# Mutating a minibinder against a HicB family antitoxin

The target was a HicB family antitoxin from Methylophaga sp.: MSKYNVMNVGGYKAVVKYDPEIEMFRGEFVGLNGGADFYADDTGGLKLEAMKSLQIFLDSCRKRGIKPTKQFSGRFNVRISPSLHERLAITAESKGISINRLVEDVLDERVRA

The starting design was a 65-residue minibinder: SDDSPYRIHVTIYYTEDGGLQVRLNLMPRNGDDDDDDDDDEEAFKRRVRQENVELIRELKRARRR

Modelled complex:
Amino acid sequence: MSKYNVMNVGGYKAVVKYDPEIEMFRGEFVGLNGGADFYADDTGGLKLEAMKSLQIFLDSCRKRGIKPTKQFSGRFNVRISPSLHERLAITAESKGISINRLVEDVLDERVRA
Amino acid sequence: SDDSPYRIHVTIYYTEDGGLQVRLNLMPRNGDDDDDDDDDEEAFKRRVRQENVELIRELKRARRR
């Protein structure tokens, strides 16, 4: 017995979960600059409803000049403790790399798809 | 570039007569890039989900009468 946790639709991914209170599957796209969700009575209708929701979202974005996917510059702000900041600086120096490179290496390893 | 003051959320659900409906919601965009923006977006999505569940429940109850 398989569950539909993740679907691929038109080059986009959606997360799917069954809601027993309404007796329907609910899907929601991830990574959009906004959102699109859909509902279906059974697994056979999921892909059709997902495609409809996605297409309407994309058309609405185009009409309004909105980019449909989240834009990731690679820049973001974090707040860390002063002691962690010091440890990062010391570690980066000991390895002969920048703090930025050290952090990127660590994060990349931790969040590998 | 993306300089829209809103984000778009699209929902598809069934109407009382079994037809397909599309709901378009506009969410104001903040200029900040800190964690508060992500929390606001998640709260908005949660609210939309709750509204959709209530609508679907009402549609199912109406069809059973």

The target site centred on the strand from Gly35 to Tyr39 and the helix from Leu48 to Arg64, flanked by another strand carrying Arg26 and Glu28 and by loop residues such as Ile22 and Gly34. Each candidate was made from, and compared with, the best design so far, called the template. All structures and binding outcomes here were computed, not measured.

## Candidate 1: I12D/I56T

The I12D/I56T variant showed a loss in predicted affinity. It replaced hydrophobic side chains with polar ones in the binder's first strand and its helix. Neither this candidate nor the starting design could be placed reliably on the target, so contacts could not explain the result. The starting design remained the template.

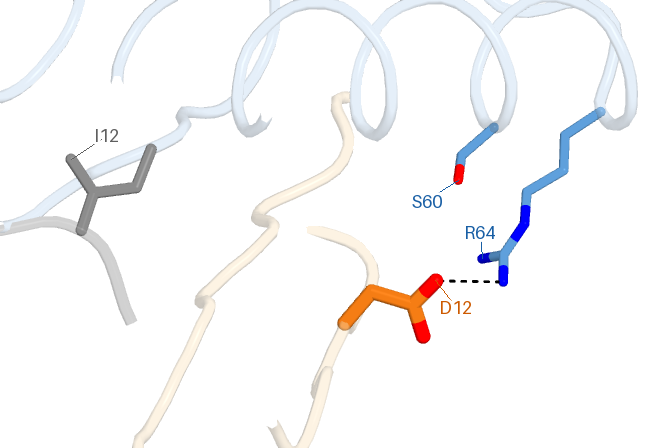
I12D near target Ser60 and Arg64, with the old binder laid onto the new pose, the old side chain gray, the new one orange and target residues blue. The close-ups each come from a single predicted structure, whose polar contacts are dashed; some don't hold up in repeat predictions, and the text doesn't count them.

## Candidate 2: R57Y

The predicted effect of R57Y on binding was neutral. The new tyrosine, on the binder's helix, only grazed target Glu21 and Ile22, and the template offered no dependable pose for comparison. The mutation was not kept.

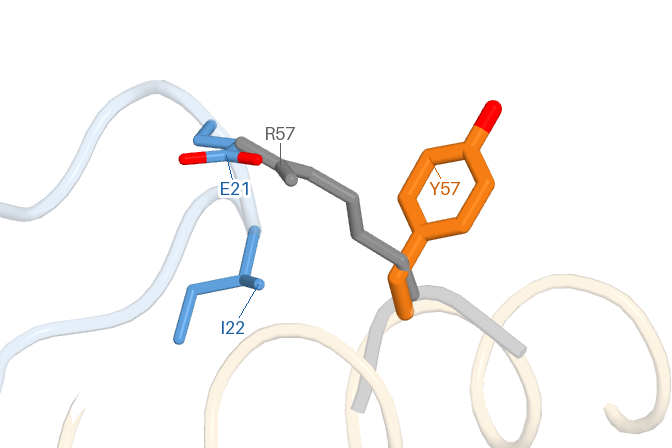
R57Y with target Glu21 and Ile22.

## Candidate 3: H9Y/V22H

Introduced into the template, H9Y/V22H produced a gain in predicted binding. A defined pose emerged: Tyr9, in the binder's first strand, lay against target Gly34 and Gly35, while His22, in its second strand, rested on target Ile56. Glycines leave the backbone exposed, which may have suited a flat aromatic ring, though neither mutation was tested alone. This became the template.

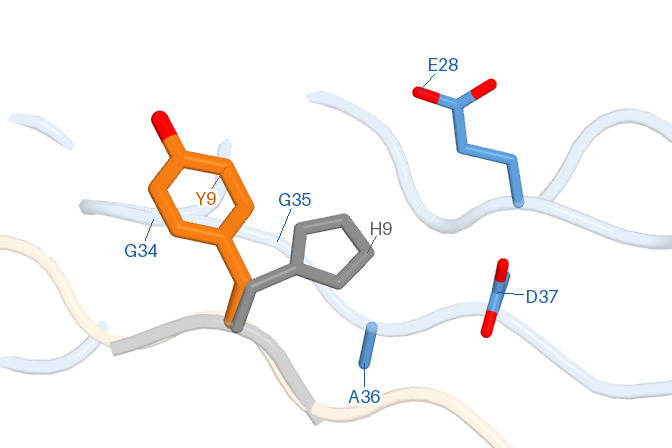
H9Y with target Glu28 and Gly34 through Asp37.

## Candidate 4: R29H/K60I

The R29H/K60I variant matched the template in predicted affinity. The binder's loop residue 29 gave up its hydrogen bond to target Asn33. On the helix, Ile60 kept the lysine's packing against target Ile22 and Met24 but could not form its salt bridge with Asp41. New contacts elsewhere, including binder Arg7 against target Asn33, may have compensated. The template stood.

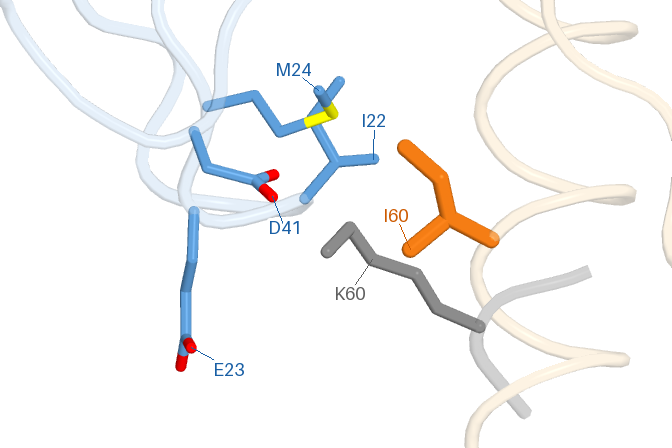
K60I with target Ile22, Glu23, Met24 and Asp41.

## Candidate 5: I12V

The effect of I12V on modelled binding was neutral. In the binder's first strand, isoleucine had touched target Phe38 and Ser53. The smaller valine met Lys52 and Ser53, and its backbone hydrogen-bonded to those of target Asp37 and Tyr39, as in a β-sheet. Binder Lys60, however, lost its packing against target Ile22. The mutation was set aside.

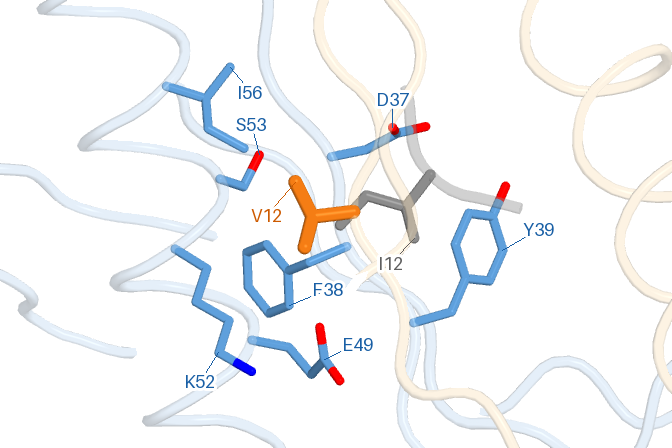
I12V with target Asp37, Phe38, Tyr39, Lys52 and Ser53.

## Candidate 6: R49P/R57H

In the template, R49P/R57H produced a loss in predicted binding. Binder Arg49 had lain against target Arg26 despite their like charges, and binder Arg57 had formed a salt bridge with target Glu21. Afterwards, no reliable pose remained. Proline lacks the amide hydrogen a helix needs and may have distorted this one, but losing the salt bridge could also have mattered. Both mutations were discarded.

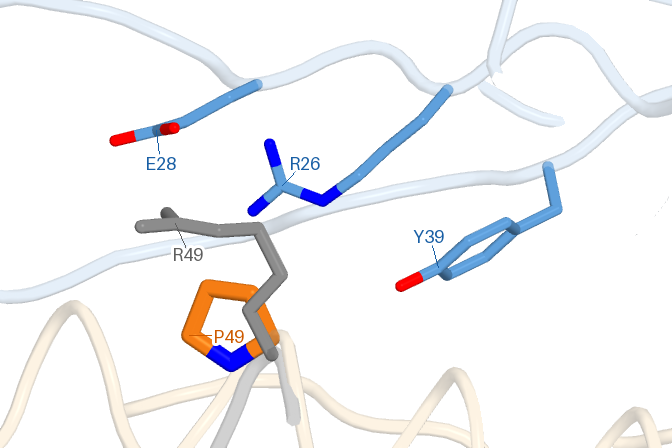
R49P with target Arg26, Glu28 and Tyr39.

## Candidate 7: E41F

The E41F variant gained predicted affinity. Glutamate on the binder's helix had scarcely reached target Gly34, whereas phenylalanine settled against it. Binder Tyr9 left Gly34 and gained a hydrogen bond to target Asp37, and binder Val10 and Ile12 picked up target Ser53 and Tyr39, respectively. The ring probably covered the exposed glycine better than a charged side chain could. This became the template.

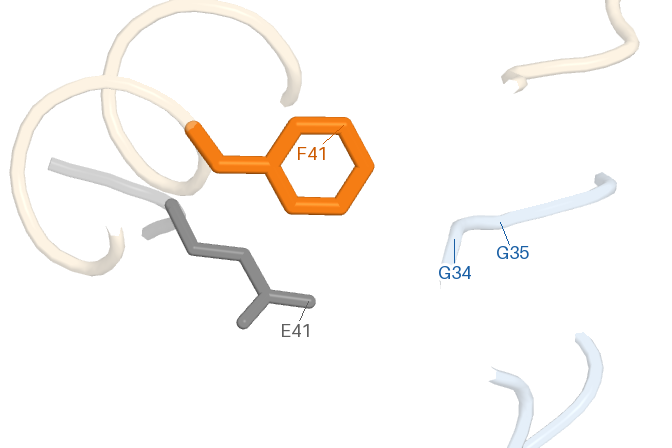
E41F with target Gly34 and Gly35.

## Candidate 8: T11H/V53M

The predicted effect of T11H/V53M on binding was negative. Thr11, in the binder's first strand, had hydrogen-bonded to target Asp37, which histidine only brushed. Met53 on the binder's helix kept valine's contact with target Ile22 and also reached Asp19. Losing the threonine's hydrogen bond was a plausible cause, although methionine's share was unknown. Neither was kept.

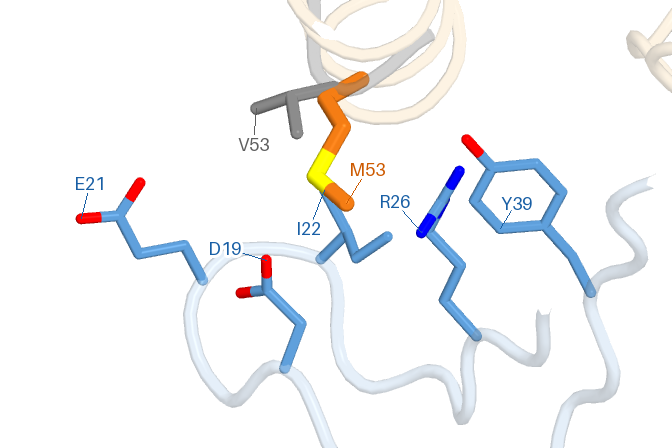
V53M with target Asp19, Glu21 and Ile22.

## Candidate 9: I12H/R49Y

Added to the template, I12H/R49Y weakened predicted binding. Binder residue 12 traded packing against target Tyr39 for contact with Ser53 and hydrogen bonds to Asp37. Binder Tyr49 stayed against target Arg26, without the charge repulsion, and hydrogen-bonded to Asp19. Meanwhile, binder His22 lost target Lys52 and Ser53. The added hydrogen bonds apparently did not offset the costs, and the template stood.

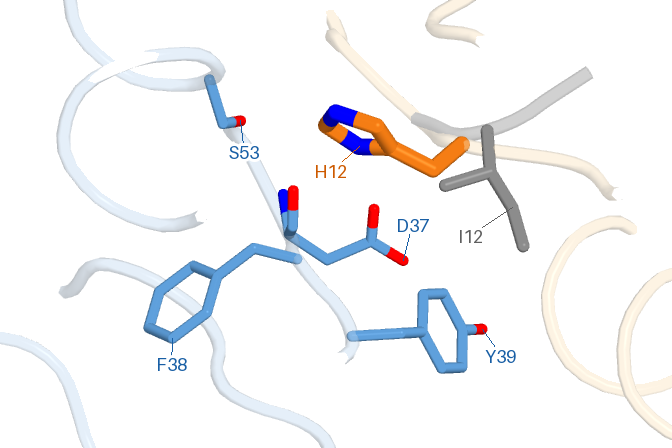
I12H with target Asp37, Phe38, Tyr39 and Ser53.

## Candidate 10: Y6V/N52Y

The Y6V/N52Y variant showed a large loss in predicted affinity. Tyr6, in the binder's first strand, had only skimmed target Ile66, but Asn52 on its helix had both touched and hydrogen-bonded to target Tyr39. The candidate could no longer be placed with confidence. A bulky ring at 52 may have crowded the interface, though Tyr6 might also have supported the binder's fold. Both mutations were dropped.

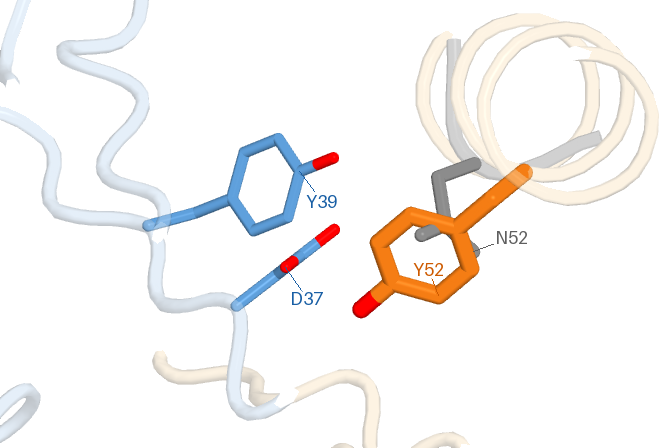
N52Y with target Asp37 and Tyr39.

## Candidate 11: R49Y

The effect of R49Y on predicted binding was neutral. The binder's tyrosine again removed the like-charge pairing with target Arg26 and hydrogen-bonded to Asp19, this time lying against both Arg26 and Tyr39. These contacts did not explain the absence of a gain. Since R49Y alone was tolerated, I12H was the likelier cause of candidate 9's loss. The template was unchanged.

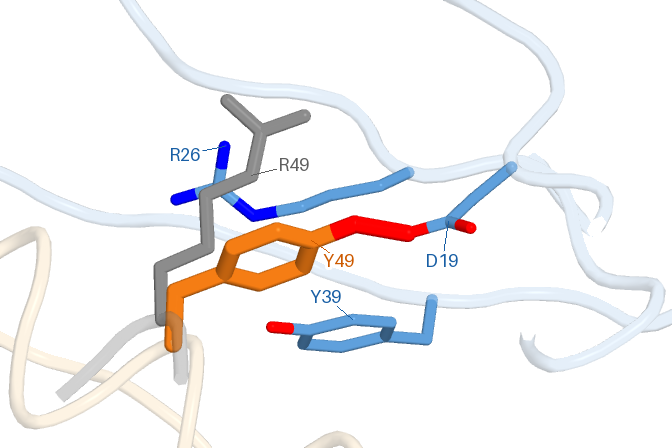
R49Y with target Asp19, Arg26 and Tyr39.

## Candidate 12: I12V/R49I

Introduced into the template, I12V/R49I improved predicted binding. In place of isoleucine's packing against target Tyr39, binder Val12 paired its backbone with Asp37 and Tyr39 and nestled against Glu49, Lys52 and Ser53 on the target helix. Binder Ile49 kept contact with target Arg26 without opposing its charge. Binder Thr11 and Leu20 gained packing, while His22 and Leu24 lost some.

I12V alone had been neutral on an earlier template, and R49I was never isolated, so the credit belonged to the pair. This became the template.

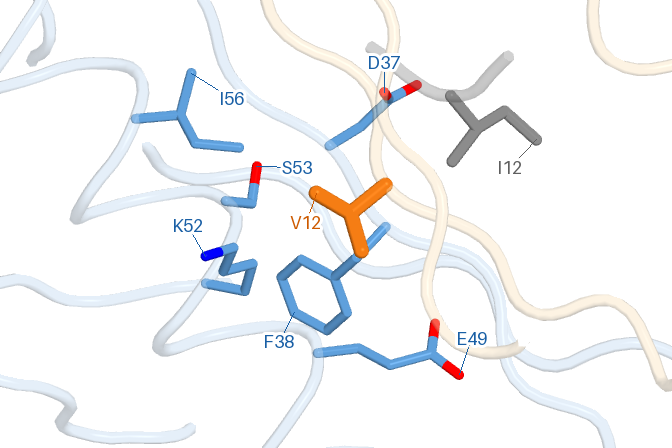
I12V with target Asp37, Glu49, Lys52 and Ser53, the old binder laid onto the new pose.

## Candidate 13: V10I/V12N

The V10I/V12N variant lost a great deal of predicted affinity. Binder Ile10 kept its backbone pairing and its contacts with target Ala36, Ile56 and Phe57, but lost Ser53. Binder Asn12 left the target helix for Phe38 and Tyr39 and lost the backbone pairing with Tyr39. Neighbouring Thr11 also lost its packing. Asparagine favors strands less than valine does and may have loosened this stretch, though the larger Ile10 could have contributed. Neither was kept.

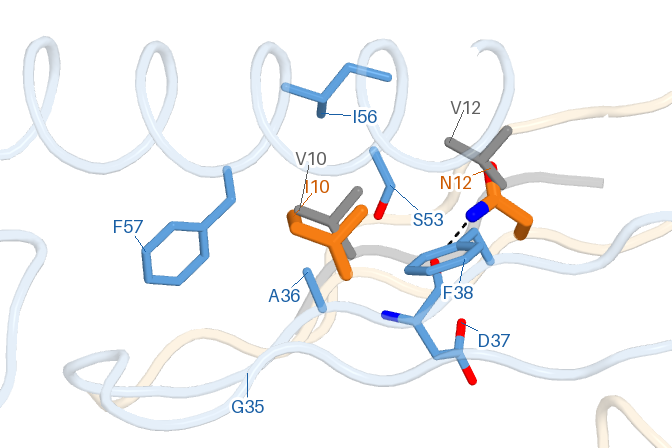
V10I/V12N with target Gly35 through Phe38, Ser53, Ile56 and Phe57.

## Candidate 14: V10T/L24W

The predicted effect of V10T/L24W on binding was strongly negative. Binder Thr10 retained its backbone pairing but lost target Ala36 and Ser53. In the binder's second strand, Trp24 pressed against target Ile56, Ser60 and Arg64, where leucine had made only glancing contact. Binder Val12 lost its backbone pairing with target Asp37. Either a hydroxyl in a nonpolar pocket or the tryptophan's bulk could have disturbed the strand. The template stood.

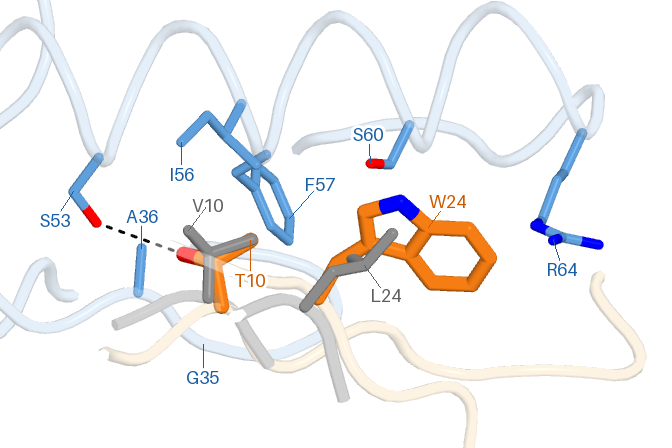
V10T/L24W with target Ala36, Ser53, Ile56, Phe57, Ser60 and Arg64.

## Candidate 15: V53I

In the template, V53I produced no net change in predicted binding. Valine on the binder's helix had lightly touched target Ile22 and Tyr39, and isoleucine merely grazed Ile22. The extra carbon seemingly found little to fill, and valine was retained.

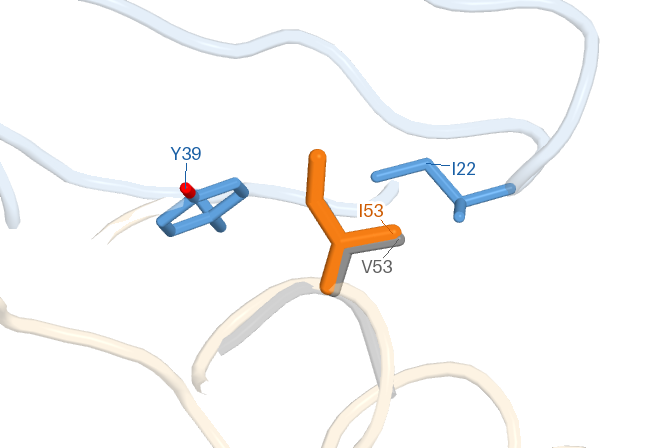
V53I with target Ile22 and Tyr39.

## Candidate 16: S4M/F41H

The S4M/F41H variant fell in predicted affinity. Met4, in the binder's N-terminal loop, touched target Ile66 as serine had, and binder His41 still lay against target Gly34. The contacts thus left the loss unexplained, although the more polar histidine may have been a poorer cover for the glycine. Both mutations were discarded.

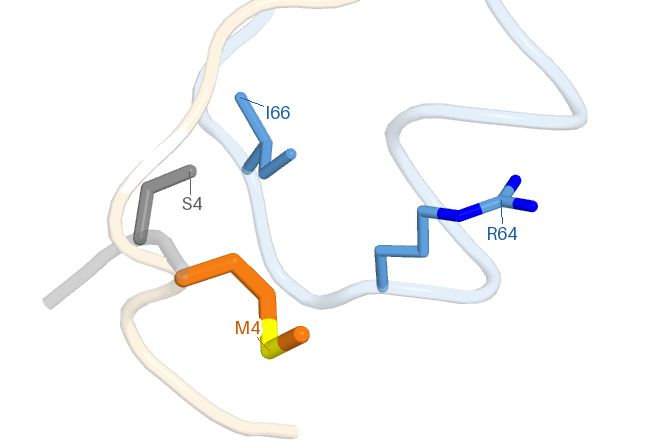
S4M with target Arg64 and Ile66.

## Candidate 17: Y14R/E42Q

The effect of Y14R/E42Q on modelled binding was neutral. Arg14, in the binder's first strand, formed a salt bridge with target Glu49, which tyrosine had hardly reached. Binder helix position 42 had no lasting target contact with either side chain, and binder Lys60 lost its packing against target Ile22. Exposed salt bridges often add little because water competes for the charges, which may have applied here. The template stayed.

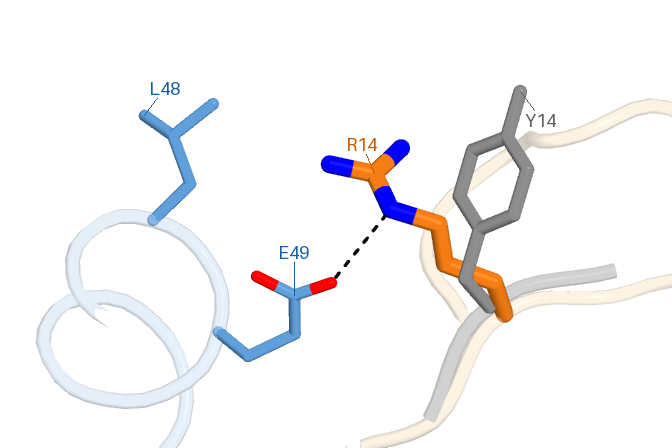
Y14R with target Leu48 and Glu49.

## Candidate 18: K45R

Introduced into the template, K45R produced a gain in predicted binding. On the binder's helix, arginine preserved lysine's salt bridge with target Glu28, although it also came close to the like-charged Arg26. Its broad guanidinium group may have engaged the carboxylate better, but no new favorable contact accounted for the gain. This became the template.

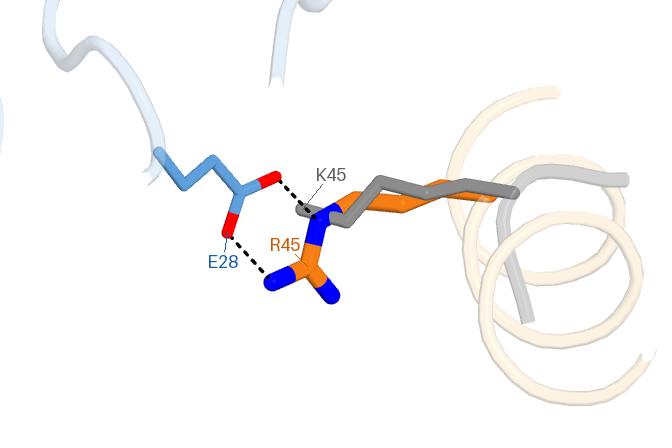
K45R with target Glu28.

## Candidate 19: Y9A/F41I

The Y9A/F41I variant lost predicted affinity. Binder Tyr9 had hydrogen-bonded to target Arg26, Glu28 and Asp37 while lying over Gly35 and Asp37, whereas alanine only brushed Gly35. Binder Ile41 still touched target Gly34. The pose shifted, and binder Thr11 lost its hold on target Asp37 and Tyr39. Removing the tyrosine's network was the likelier cause, though the two mutations were not separated. Neither was kept.

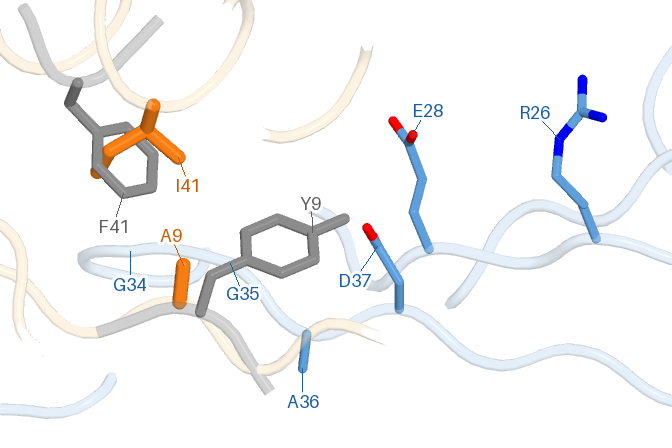
Y9A/F41I with target Arg26, Glu28 and Gly34 through Asp37.

## The final design

The best design was candidate 18, which carried H9Y/I12V/V22H/E41F/K45R/R49I. Its predicted binding was far better than that of the starting design, and its interface was modelled with confidence.

Its sequence was: SDDSPYRIYVTVYYTEDGGLQHRLNLMPRNGDDDDDDDDDFEAFRRRVIQENVELIRELKRARRR

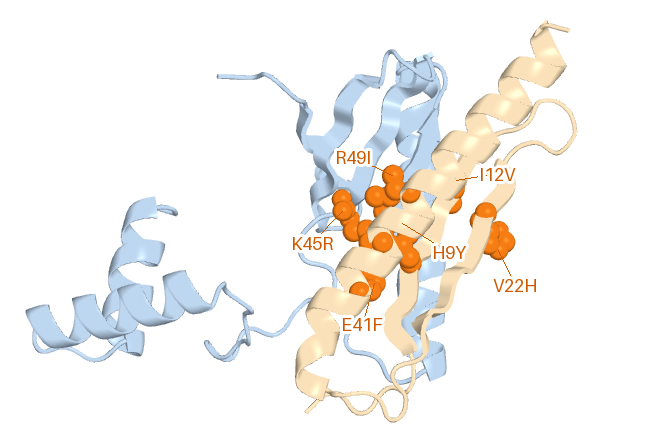
The whole final complex, with the target pale blue, the binder pale orange and the side chains that differ from the start as orange spheres.

## What this target wants from a binder

The predictions favored a binder strand that extended the target's sheet, with binder Ile8, Val10 and Val12 pairing their backbones along target Gly35, Asp37 and Tyr39. Their branched, nonpolar side chains lay along the target helix, from Glu49 to Cys61. Between them, binder Tyr9 and Thr11 supplied hydroxyl-bearing side chains to the charged patch of target Arg26, Glu28 and Asp37. From the second strand, binder Leu20, His22 and Leu26 also contacted the target helix.

On the binder's helix, the predictions favored phenylalanine at 41 over target Gly34 and arginine at 45 beside target Glu28, the only gains traced to single mutations. Isoleucine at 49, against target Arg26, was favored together with Val12. Further along, binder Asn52 met target Tyr39, and binder Val53 and Ile56 covered target Ile22. Binder Arg57 formed a salt bridge with target Glu21, as binder Lys60 and Arg63 did with target Asp41.

The predictions disfavored candidates with polar residues at binder positions 10 or 12, proline at 49, large rings at 24 or 52, or replacements for Tyr9, Thr11 or Phe41. Each came with a second mutation, so these cautions remained inferences. Extra contacts alone were a poor guide: a new hydrogen bond from 49 or a salt bridge from 14 left predicted binding about the same, whereas the largest losses accompanied disrupted strand pairing or a lost pose.